# Helix, loop and strand contacts on an RNA polymerase sigma subunit

The chemical problem at this site was how to cover a largely helical surface where leucines and valines sit among arginines and histidines. Nonpolar groups generally favor burial, while charged and polar ones need partners or water. The target was an RNA polymerase sigma subunit from Acidobacteriota, possibly just one domain of it. All structures and binding effects here came from computation, and none were measured.

Target sequence: MVAYQRGDTEAFGTLYAVLRGALTGYLRVLARDAAVADDLLQETFLQIHRARHTFQPPRPVRPWVYAIARNVFLMQRRAAYRRGRHETIADETMPDVPVPPEVESLGDRESVRNALAKLPEGRREPLVLHHVLGMSFKEVGAVLGISEGAAKVRAHRALAELREAMGVAGDRV

Starting binder: MSEEEKEKRKKFKEDAKIDKKIIRELHAQFLIEEGGFKKSDFVLVQDKDDYSPTIVLKAFLEDFLKDSPNVEVIEEELDR

Modelled complex:
């Protein structure tokens, strides 16, 4: 901790490299826009740096870091809503002439990402934090402020919903 | 083993096959492509009873297993 007070840029750079990939993935799940996610990532690392003196090394770093990232996202979403203009609450105006998808499946990549985006946030986050980012249900509960059991139930339900959306073999109605 | 138990176990295994594809695709999109990780940084684990799969960063595997005693490693590196 004292080395960070000296402005040990190599120690911060090493922490940044390890955490950046995981935080990028998480913030991309929270935000629909890649540019927004990148802005949130920069703000997240600023807040981590600001709060670094409150981190106690024997504690797990992942729940602490992900909680900061989630808070940064929620604060930015609240600030955007408070600007109050209808352009800030941009209507998802669909193209008037959609391309018919019956020719072929859009591919597993697009289907999985679309199905994930349709999940309620309360199920999407536990699924990603546990099954993709490899946090225990105990750690997921700490990040989300819910019980370990609730984290498990929500993650399992979310995965089942994705399975139904993707794994119906495509030959049944 | 009863026929009901055999059928339930078969369904868990079938569901797990689909679940592995789903979480590998999400992992590829969010951690490999966007996050800059390599597949060799991760392991695949699975619940012994319901076969539920999870991808875990090797650096945190011991901590994950402490919290998840019913889980075993089934791939030591993702699709090497």
């Amino acid at each position: 901790m004292v080395a960070y007070q000296r402005g040990d840029t190599e120690a911060f750079g090493t922490l940044y490299a390890v955490l950046r990939g995981a935080l990028t993935g998480y913030l991309r799940v929270l935000a629909r826009d890649a540019a927004v996610a990148d802005d949130l990532l920069q703000e997240t690392f600023l807040q981590i740096h600001r709060a670094r003196h409150t981190f106690q090394p024997p504690r797990p770093v992942r729940p602490w870091v992900y909680a900061i990232a989630r808070n940064v996202f929620l604060m930015q979403r609240r600030a955007a809503y408070r600007r109050g203009r209808h352009e800030t609450i941009a209507d998802e105006t669909m193209p008037d002439v959609p391309v018919p998808p019956e020719v072929e499946s859009l591919g597993d990549r697009e289907s999985v990402r679309n199905a994930l985006a349709k999940l309620p946030e309360g199920r999407r986050e536990p699924l990603v934090l546990h099954h993709v980012l490899g946090m225990s249900f105990k750690e997921v509960g700490a990040v989300l402020g819910i019980s370990e059991g609730a984290a498990k139930v929500r993650a399992h339900r979310a995965l089942a919903e994705l399975r139904e959306a993707m794994g119906v073999a495509g030959d049944r109605v | 083993m009863s026929e009901e138990e055999k059928e339930k176990r078969k369904k868990f295994k079938e569901d797990a096959k689909i679940d592995k594809k789903i979480i590998r695709e999400l992992h590829a999109q969010f951690l490999i492509e966007e996050g800059g990780f390599k597949k060799s940084d991760f392991v695949l684990v699975q619940d012994k009873d319901d076969y539920s799969p999870t991808i875990v960063l090797k650096a945190f595997l011991e901590d994950f297993l402490k919290d998840s005693p019913n889980v075993e490693v089934i791939e030591e590196e993702l699709d090497r």

Each round tested a few replacements on the baseline, meaning the best design up to that point.

## The first helix and the second strand

In round 1, I'd call Q29W+I55Q a heavy loser for predicted binding. The variant had no reliable pose. Binder Gln29, in the first helix, had hydrogen-bonded to target Arg113 and the backbone of Arg109, while binder Ile55, in the second strand, had made backbone bonds with target His131 and Gly134. Tryptophan may have been too bulky, or glutamine may have supported the strand less well.

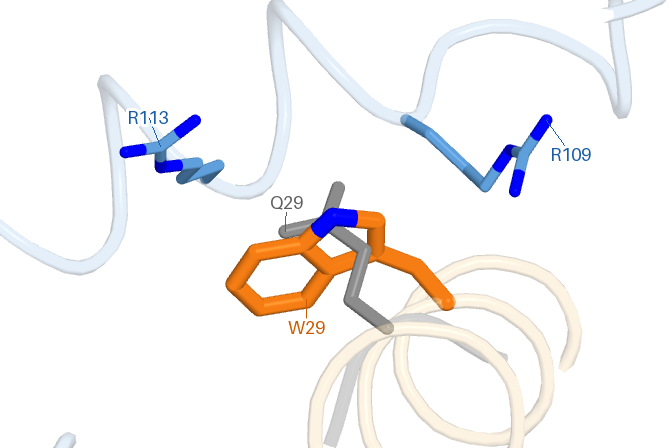
Q29W beside target Arg109 and Arg113, with the old side chain gray, the new one orange and target residues blue. Here and below, any dashes link polar atoms that lie close in one sampled model; the text goes by what most predictions agree on, which may be fewer bonds.

Against the baseline, round 2's I22D+L26V+P53Q was predicted to lose badly on affinity, and its placement was uncertain. Binder Ile22 had rested on target Leu162, Arg163 and Met166, and binder Leu26 on target Val112, Leu116 and Val132. Adding charge and shortening a side chain plausibly spoiled this nonpolar packing, although replacing binder Pro53, whose backbone bonded to target His131, could also have mattered.

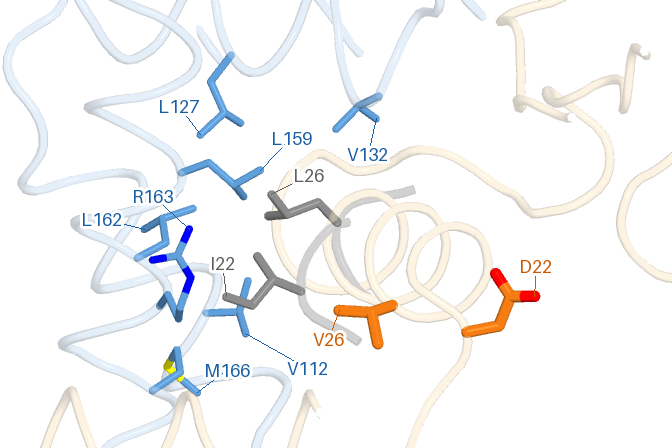
L26V and I22D laid onto the earlier pose, near target Val112, Val132, Leu162, Arg163 and Met166.

## The helix ends and the adjoining loop

In round 3, the complex bearing E34N+F60Y was predicted to be tighter, and this variant became the baseline. Binder Glu34's salt bridges to target Arg28 and Arg113 gave way to a hydrogen bond from asparagine to Arg28. In the binder's second helix, Tyr60 lay against target Arg62 as phenylalanine had. Neutral polar groups may have suited these arginines, but neither replacement could be credited alone.

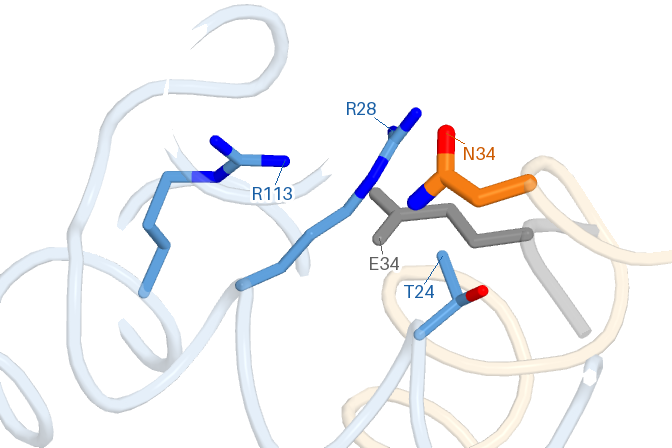
E34N with target Thr24, Arg28 and Arg113.

Round 4's K21M+F37L compromised predicted affinity. Binder position 21 had no steady contact either way. In the binder's loop, Phe37 had covered target Gly21 and Ala22, whereas leucine reached only Gly21. Nearby, binder Phe30 and Leu31 lost some packing, though Ile23 and Glu33 gained some. Such small target residues probably left a surface better covered by a broad ring.

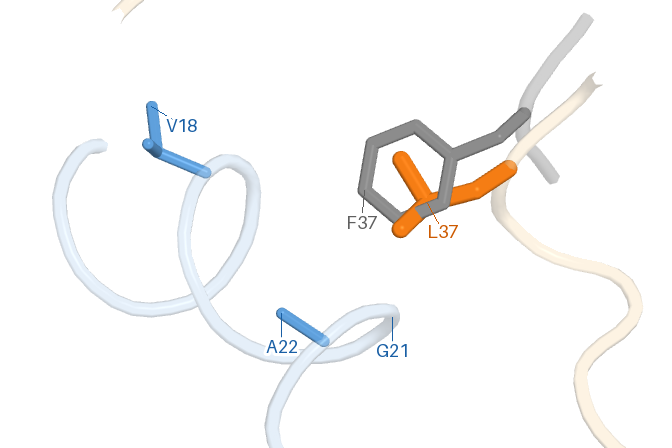
F37L with target Val18, Gly21 and Ala22.

In round 5, I'd call D15A+D50N+T54E a big loser for modelled binding, with no dependable pose. Alanine removed binder Asp15's means of salt-bridging to target Arg163, while binder Asp50 had only grazed target His156. Binder Thr54 had hydrogen-bonded to target His130 and nestled against it and His131, a spot that may not have accommodated a longer, charged glutamate.

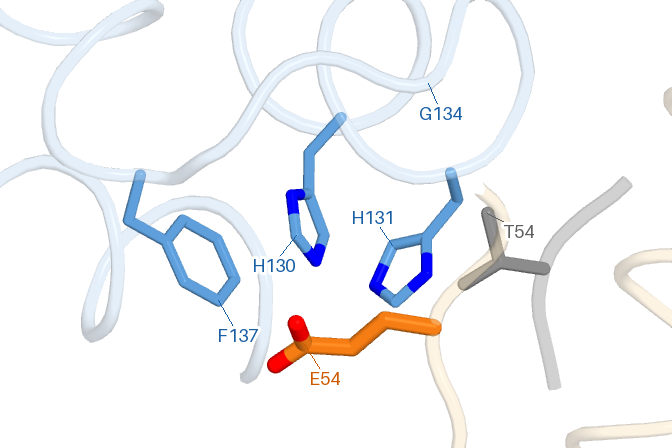
T54E with target His130, His131, Gly134 and Phe137.

## Along the first helix

Against the baseline, round 6's D15N+F30I+E77D won on predicted affinity and was carried forward. Binder Phe30 had touched target Arg28, Val29 and Leu116; isoleucine instead met Gly25, Val29, Val128 and Val132. Its branched shape may have fitted better among these valines. Binder Asn15 held target Arg163 by a hydrogen bond in place of the salt bridge, and binder position 77 had no steady contact before or after.

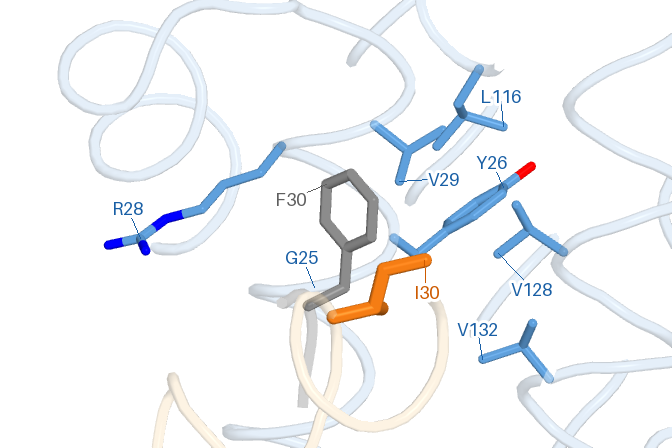
F30I among target Gly25, Arg28, Val29, Leu116, Val128 and Val132.

In round 7, the complex bearing E25D+Q29I+D79S was predicted to be about as tight as before, so the baseline stayed. Shortening binder Glu25 kept contact with target Val112 but lost Arg109. Binder Ile29 traded a hydrogen bond to the Arg109 backbone for packing on target Arg109 and Arg113, and binder Glu33 gained a salt bridge to Arg113. These shifts may have cancelled out. Binder position 79 remained without a steady partner.

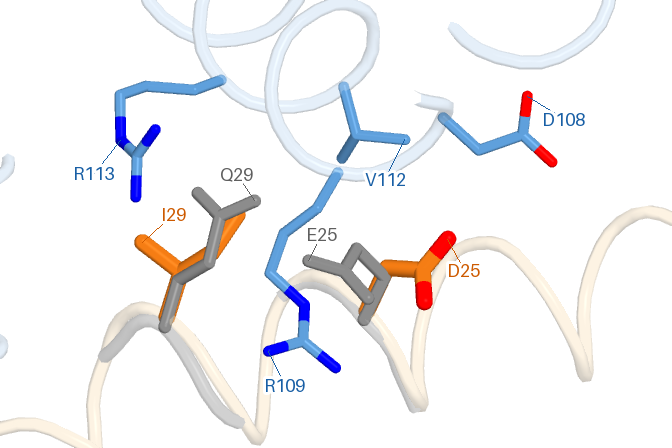
E25D and Q29I with target Asp108, Arg109, Val112 and Arg113.

Round 8's I22F+E25D severely compromised predicted affinity and left the pose unresolved. Since E25D had been tolerated in different company, suspicion fell on binder Phe22. A rigid ring may not have fitted where isoleucine had met target Leu162 and Arg163.

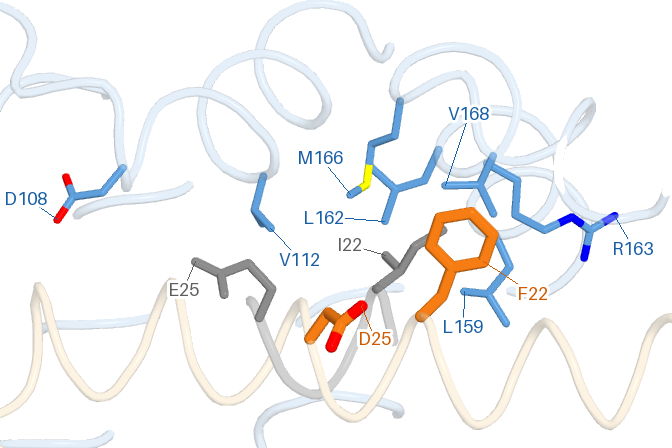
I22F and E25D near target Asp108, Val112, Leu162 and Arg163.

In round 9, I'd call K21L+E25P a major loser for predicted binding. No trustworthy pose emerged. Binder Lys21 had lacked a steady partner, but binder Glu25 had leaned on target Arg109 and Val112. Proline has no backbone amide hydrogen, so it probably disturbed the helix carrying these contacts.

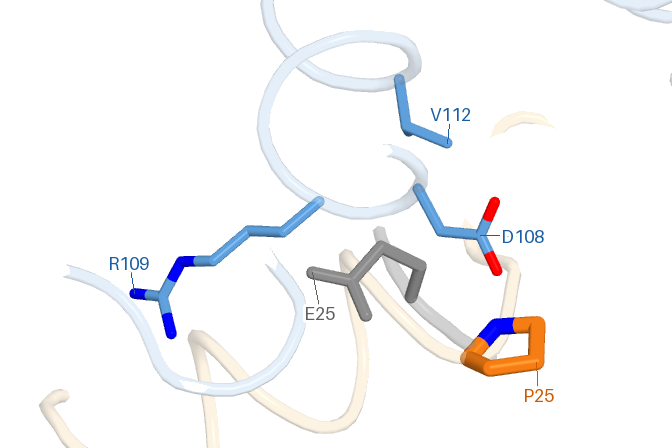
E25P laid onto the earlier pose, beside target Asp108, Arg109 and Val112.

## Around the strand and second helix

Against the baseline, round 10's D50E+L57F lost heavily on computed affinity. Binder loop residue 50 went from grazing target His156 to packing on target Phe137, and binder strand residue 57 lost its faint touch on target Val18. Binder Leu31 gained contact with target Val132. These modest changes did not explain so large a drop.

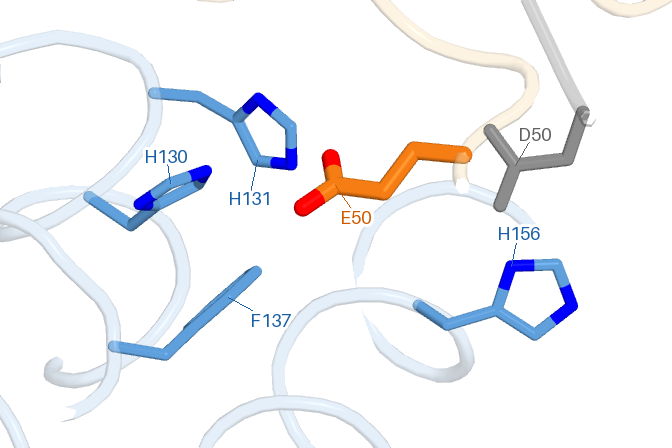
D50E with target His130, His131, Phe137 and His156.

In round 11, the complex bearing Y60F+S68N was predicted to be looser. Binder Phe60 kept target Arg62 and added Val18, binder position 68 still only brushed target Ser136, and binder Asp67 lost its packing on target Lys138. The result fitted a preference for tyrosine's hydroxyl, though S68N could also have been responsible.

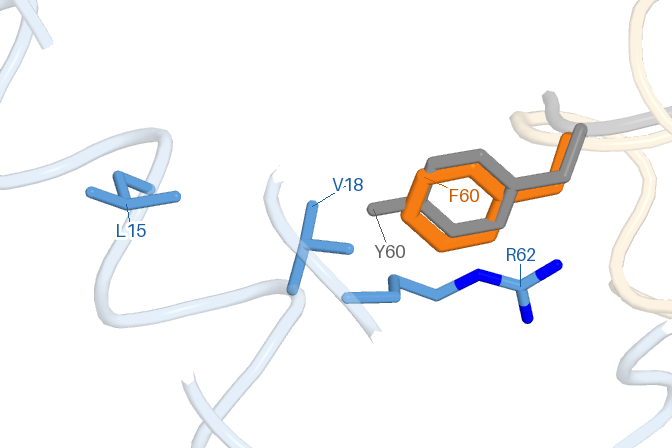
Y60F with target Leu15, Val18 and Arg62.

## The nonpolar patch and flanking arginines

Round 12's L26K+N34D sharply compromised predicted affinity, with no convincing pose. Lysine put a charge where binder Leu26 had packed among target Val112, Leu116 and Val132, which was probably costly. Binder Asn34, the partner of target Arg28, turned acidic at the same time, so the blame could not be divided.

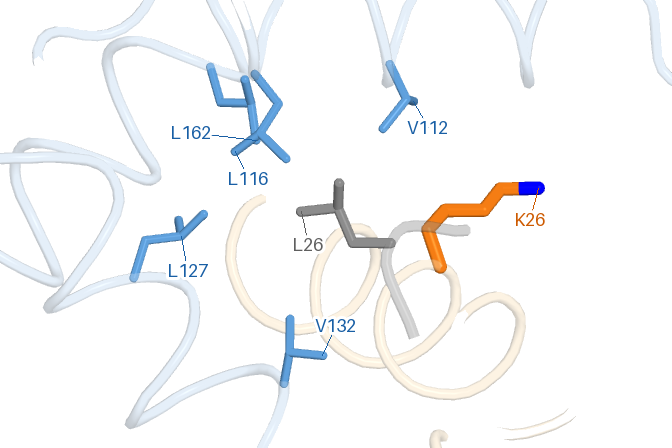
L26K laid onto the earlier pose, among target Val112, Leu116, Leu127, Val132 and Leu162.

In round 13, I'd call K11F+I30A a substantial loser for modelled binding. Binder Ala30 touched only target Gly25, giving up Val29, Val128 and Val132 and probably leaving a gap. Replacing binder Lys11, early in the first helix, also removed a salt bridge to target Asp171 without adding steady contact.

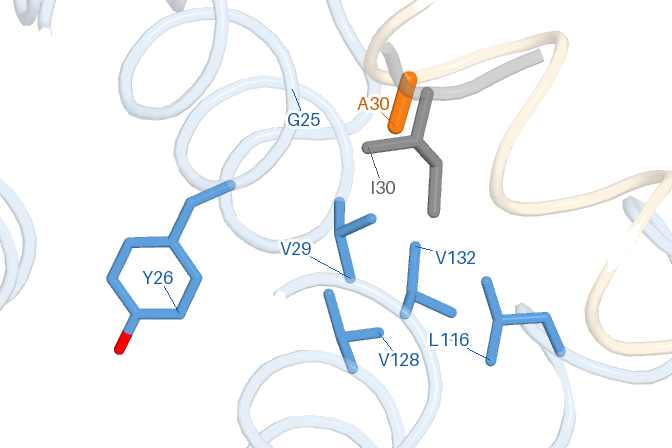
I30A among target Gly25, Val29, Val128 and Val132.

Against the baseline, round 14's N15D+Q29E+Y60H lost on predicted affinity. Binder Asp15 regained its salt bridge to target Arg163, binder Glu29 swapped the target Arg109 backbone bond for a salt bridge to Arg113, and binder His60 hydrogen-bonded to target Arg62. Binder Asp67 lost contact with target Lys138. Perhaps the new pairs failed to repay the cost of stripping water from charged groups.

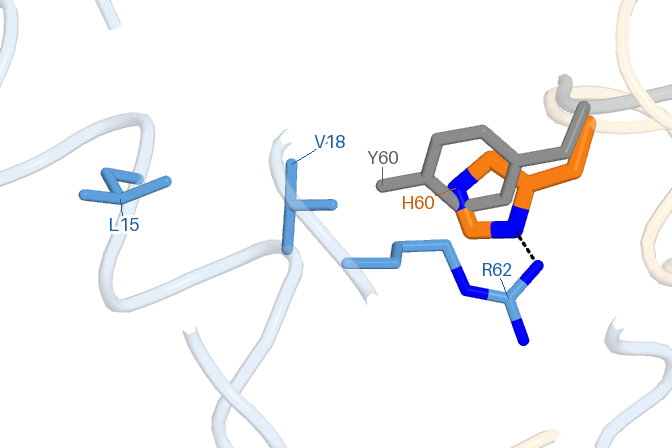
Y60H with target Leu15, Val18 and Arg62.

In round 15, the complex bearing N15Y+D19V+F37L was predicted to be far looser. Binder Tyr15 packed on target Arg163 without asparagine's hydrogen bond. Binder Val19 kept target Leu159 but lost the salt bridge to Arg163, apparently leaving that arginine short of polar partners. Binder Leu37 also let go of target Val18, Gly21 and Ala22.

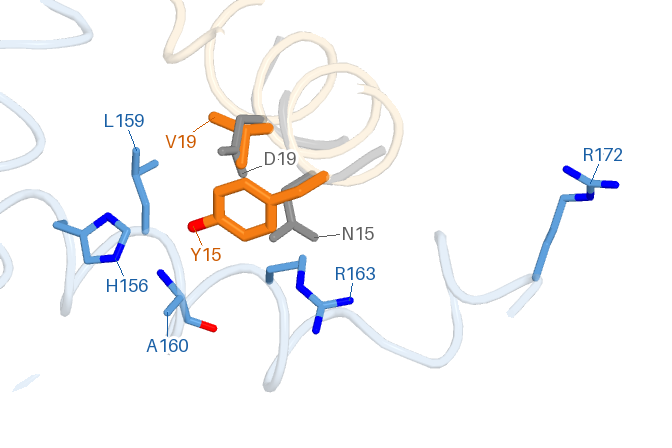
N15Y and D19V near target His156, Leu159 and Arg163.

Round 16's N15D+I30F compromised predicted affinity. Binder Asp15 again salt-bridged to target Arg163, while binder Phe30 reached target Leu116 but lost Val128 and Val132, the latter picked up by binder Leu31. This reversal supported Asn15 and Ile30 as a pair without separating their contributions.

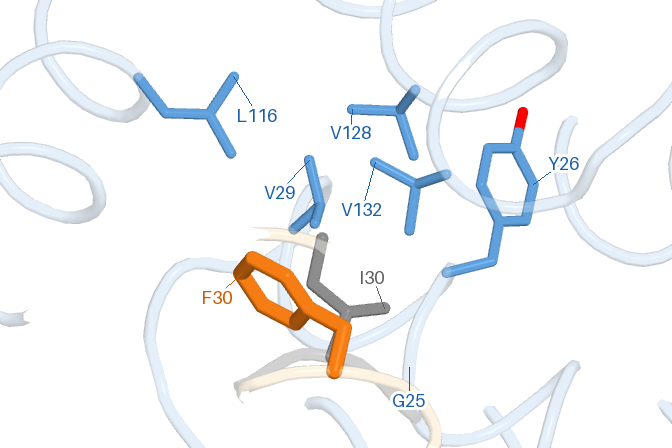
I30F among target Gly25, Val29, Leu116, Val128 and Val132.

## The loop and nearby helix face

In round 17, I'd call F37Y+L57V neutral for predicted binding, and it was not kept. Binder Tyr37 only skimmed target Val18 and Ala22, where phenylalanine had packed. Binder position 57 shifted its faint contact from target Val18 to Arg62 and Leu133. New packing of binder Asn34 on target Thr24 may have compensated.

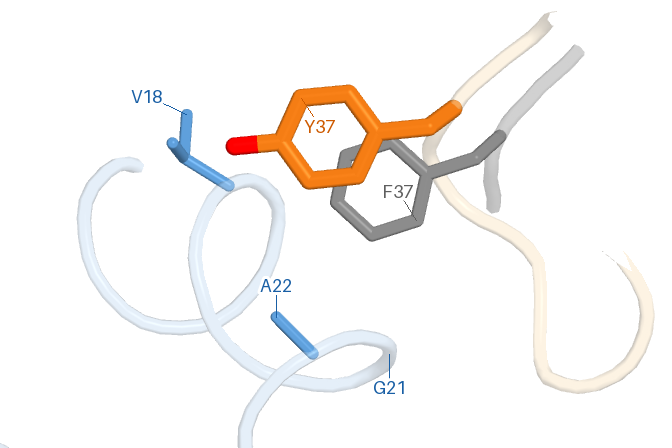
F37Y with target Val18, Gly21 and Ala22.

Against the baseline, round 18's I22N+N34H lost badly on predicted affinity and could not be placed reliably. Binder Asn22 brought a polar amide to where isoleucine had met target Leu162, a likely mismatch. Binder His34 may also have been unable to reproduce asparagine's bond to target Arg28.

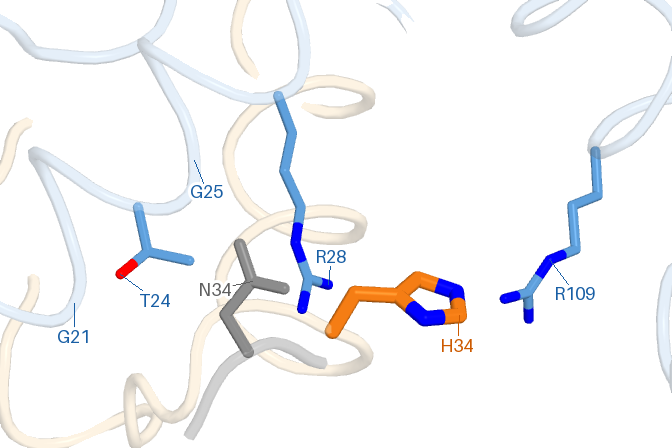
N34H laid onto the earlier pose, near target Thr24, Gly25 and Arg28.

## What the target wants at its interface

The best design came from round 6 and carried D15N+F30I+E34N+F60Y+E77D. It was predicted to bind far better than the start, with a confidently modelled interface.

Final binder: MSEEEKEKRKKFKENAKIDKKIIRELHAQILIENGGFKKSDFVLVQDKDDYSPTIVLKAYLEDFLKDSPNVEVIEEDLDR

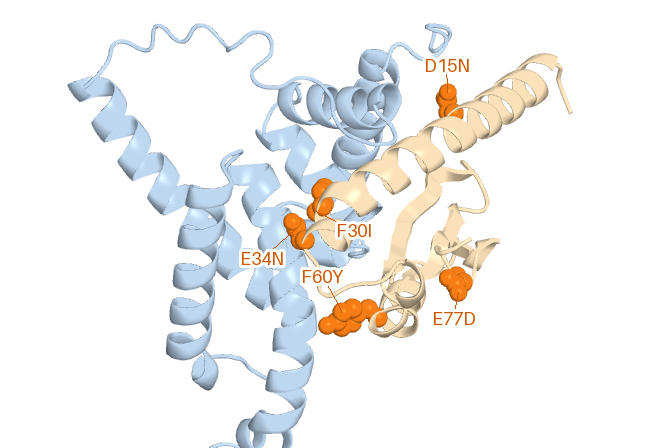
The final complex, with the target pale blue, the binder pale orange and side chains changed from the start as orange spheres.

With the caveat that replacements always came in groups, the predictions favored aliphatic side chains along the binder's first helix: Ile22 against target Leu162, Leu26 against target Val112, Leu116 and Val132, and Ile30 among the target's valines. Variants that made these smaller, aromatic, polar or charged fared worse.

Around that core, they favored neutral binder Asn15 and Asn34 facing target Arg163 and Arg28, with binder Asp19 retained as Arg163's charged partner. The better designs also had an aromatic ring at binder position 37, binder Tyr60 on target Arg62, and binder Pro53, Thr54 and Ile55 bonding along target His130, His131 and Gly134.

The predictions argued against proline within the first helix, leucine at binder position 37, and assuming that an extra salt bridge would tighten the complex.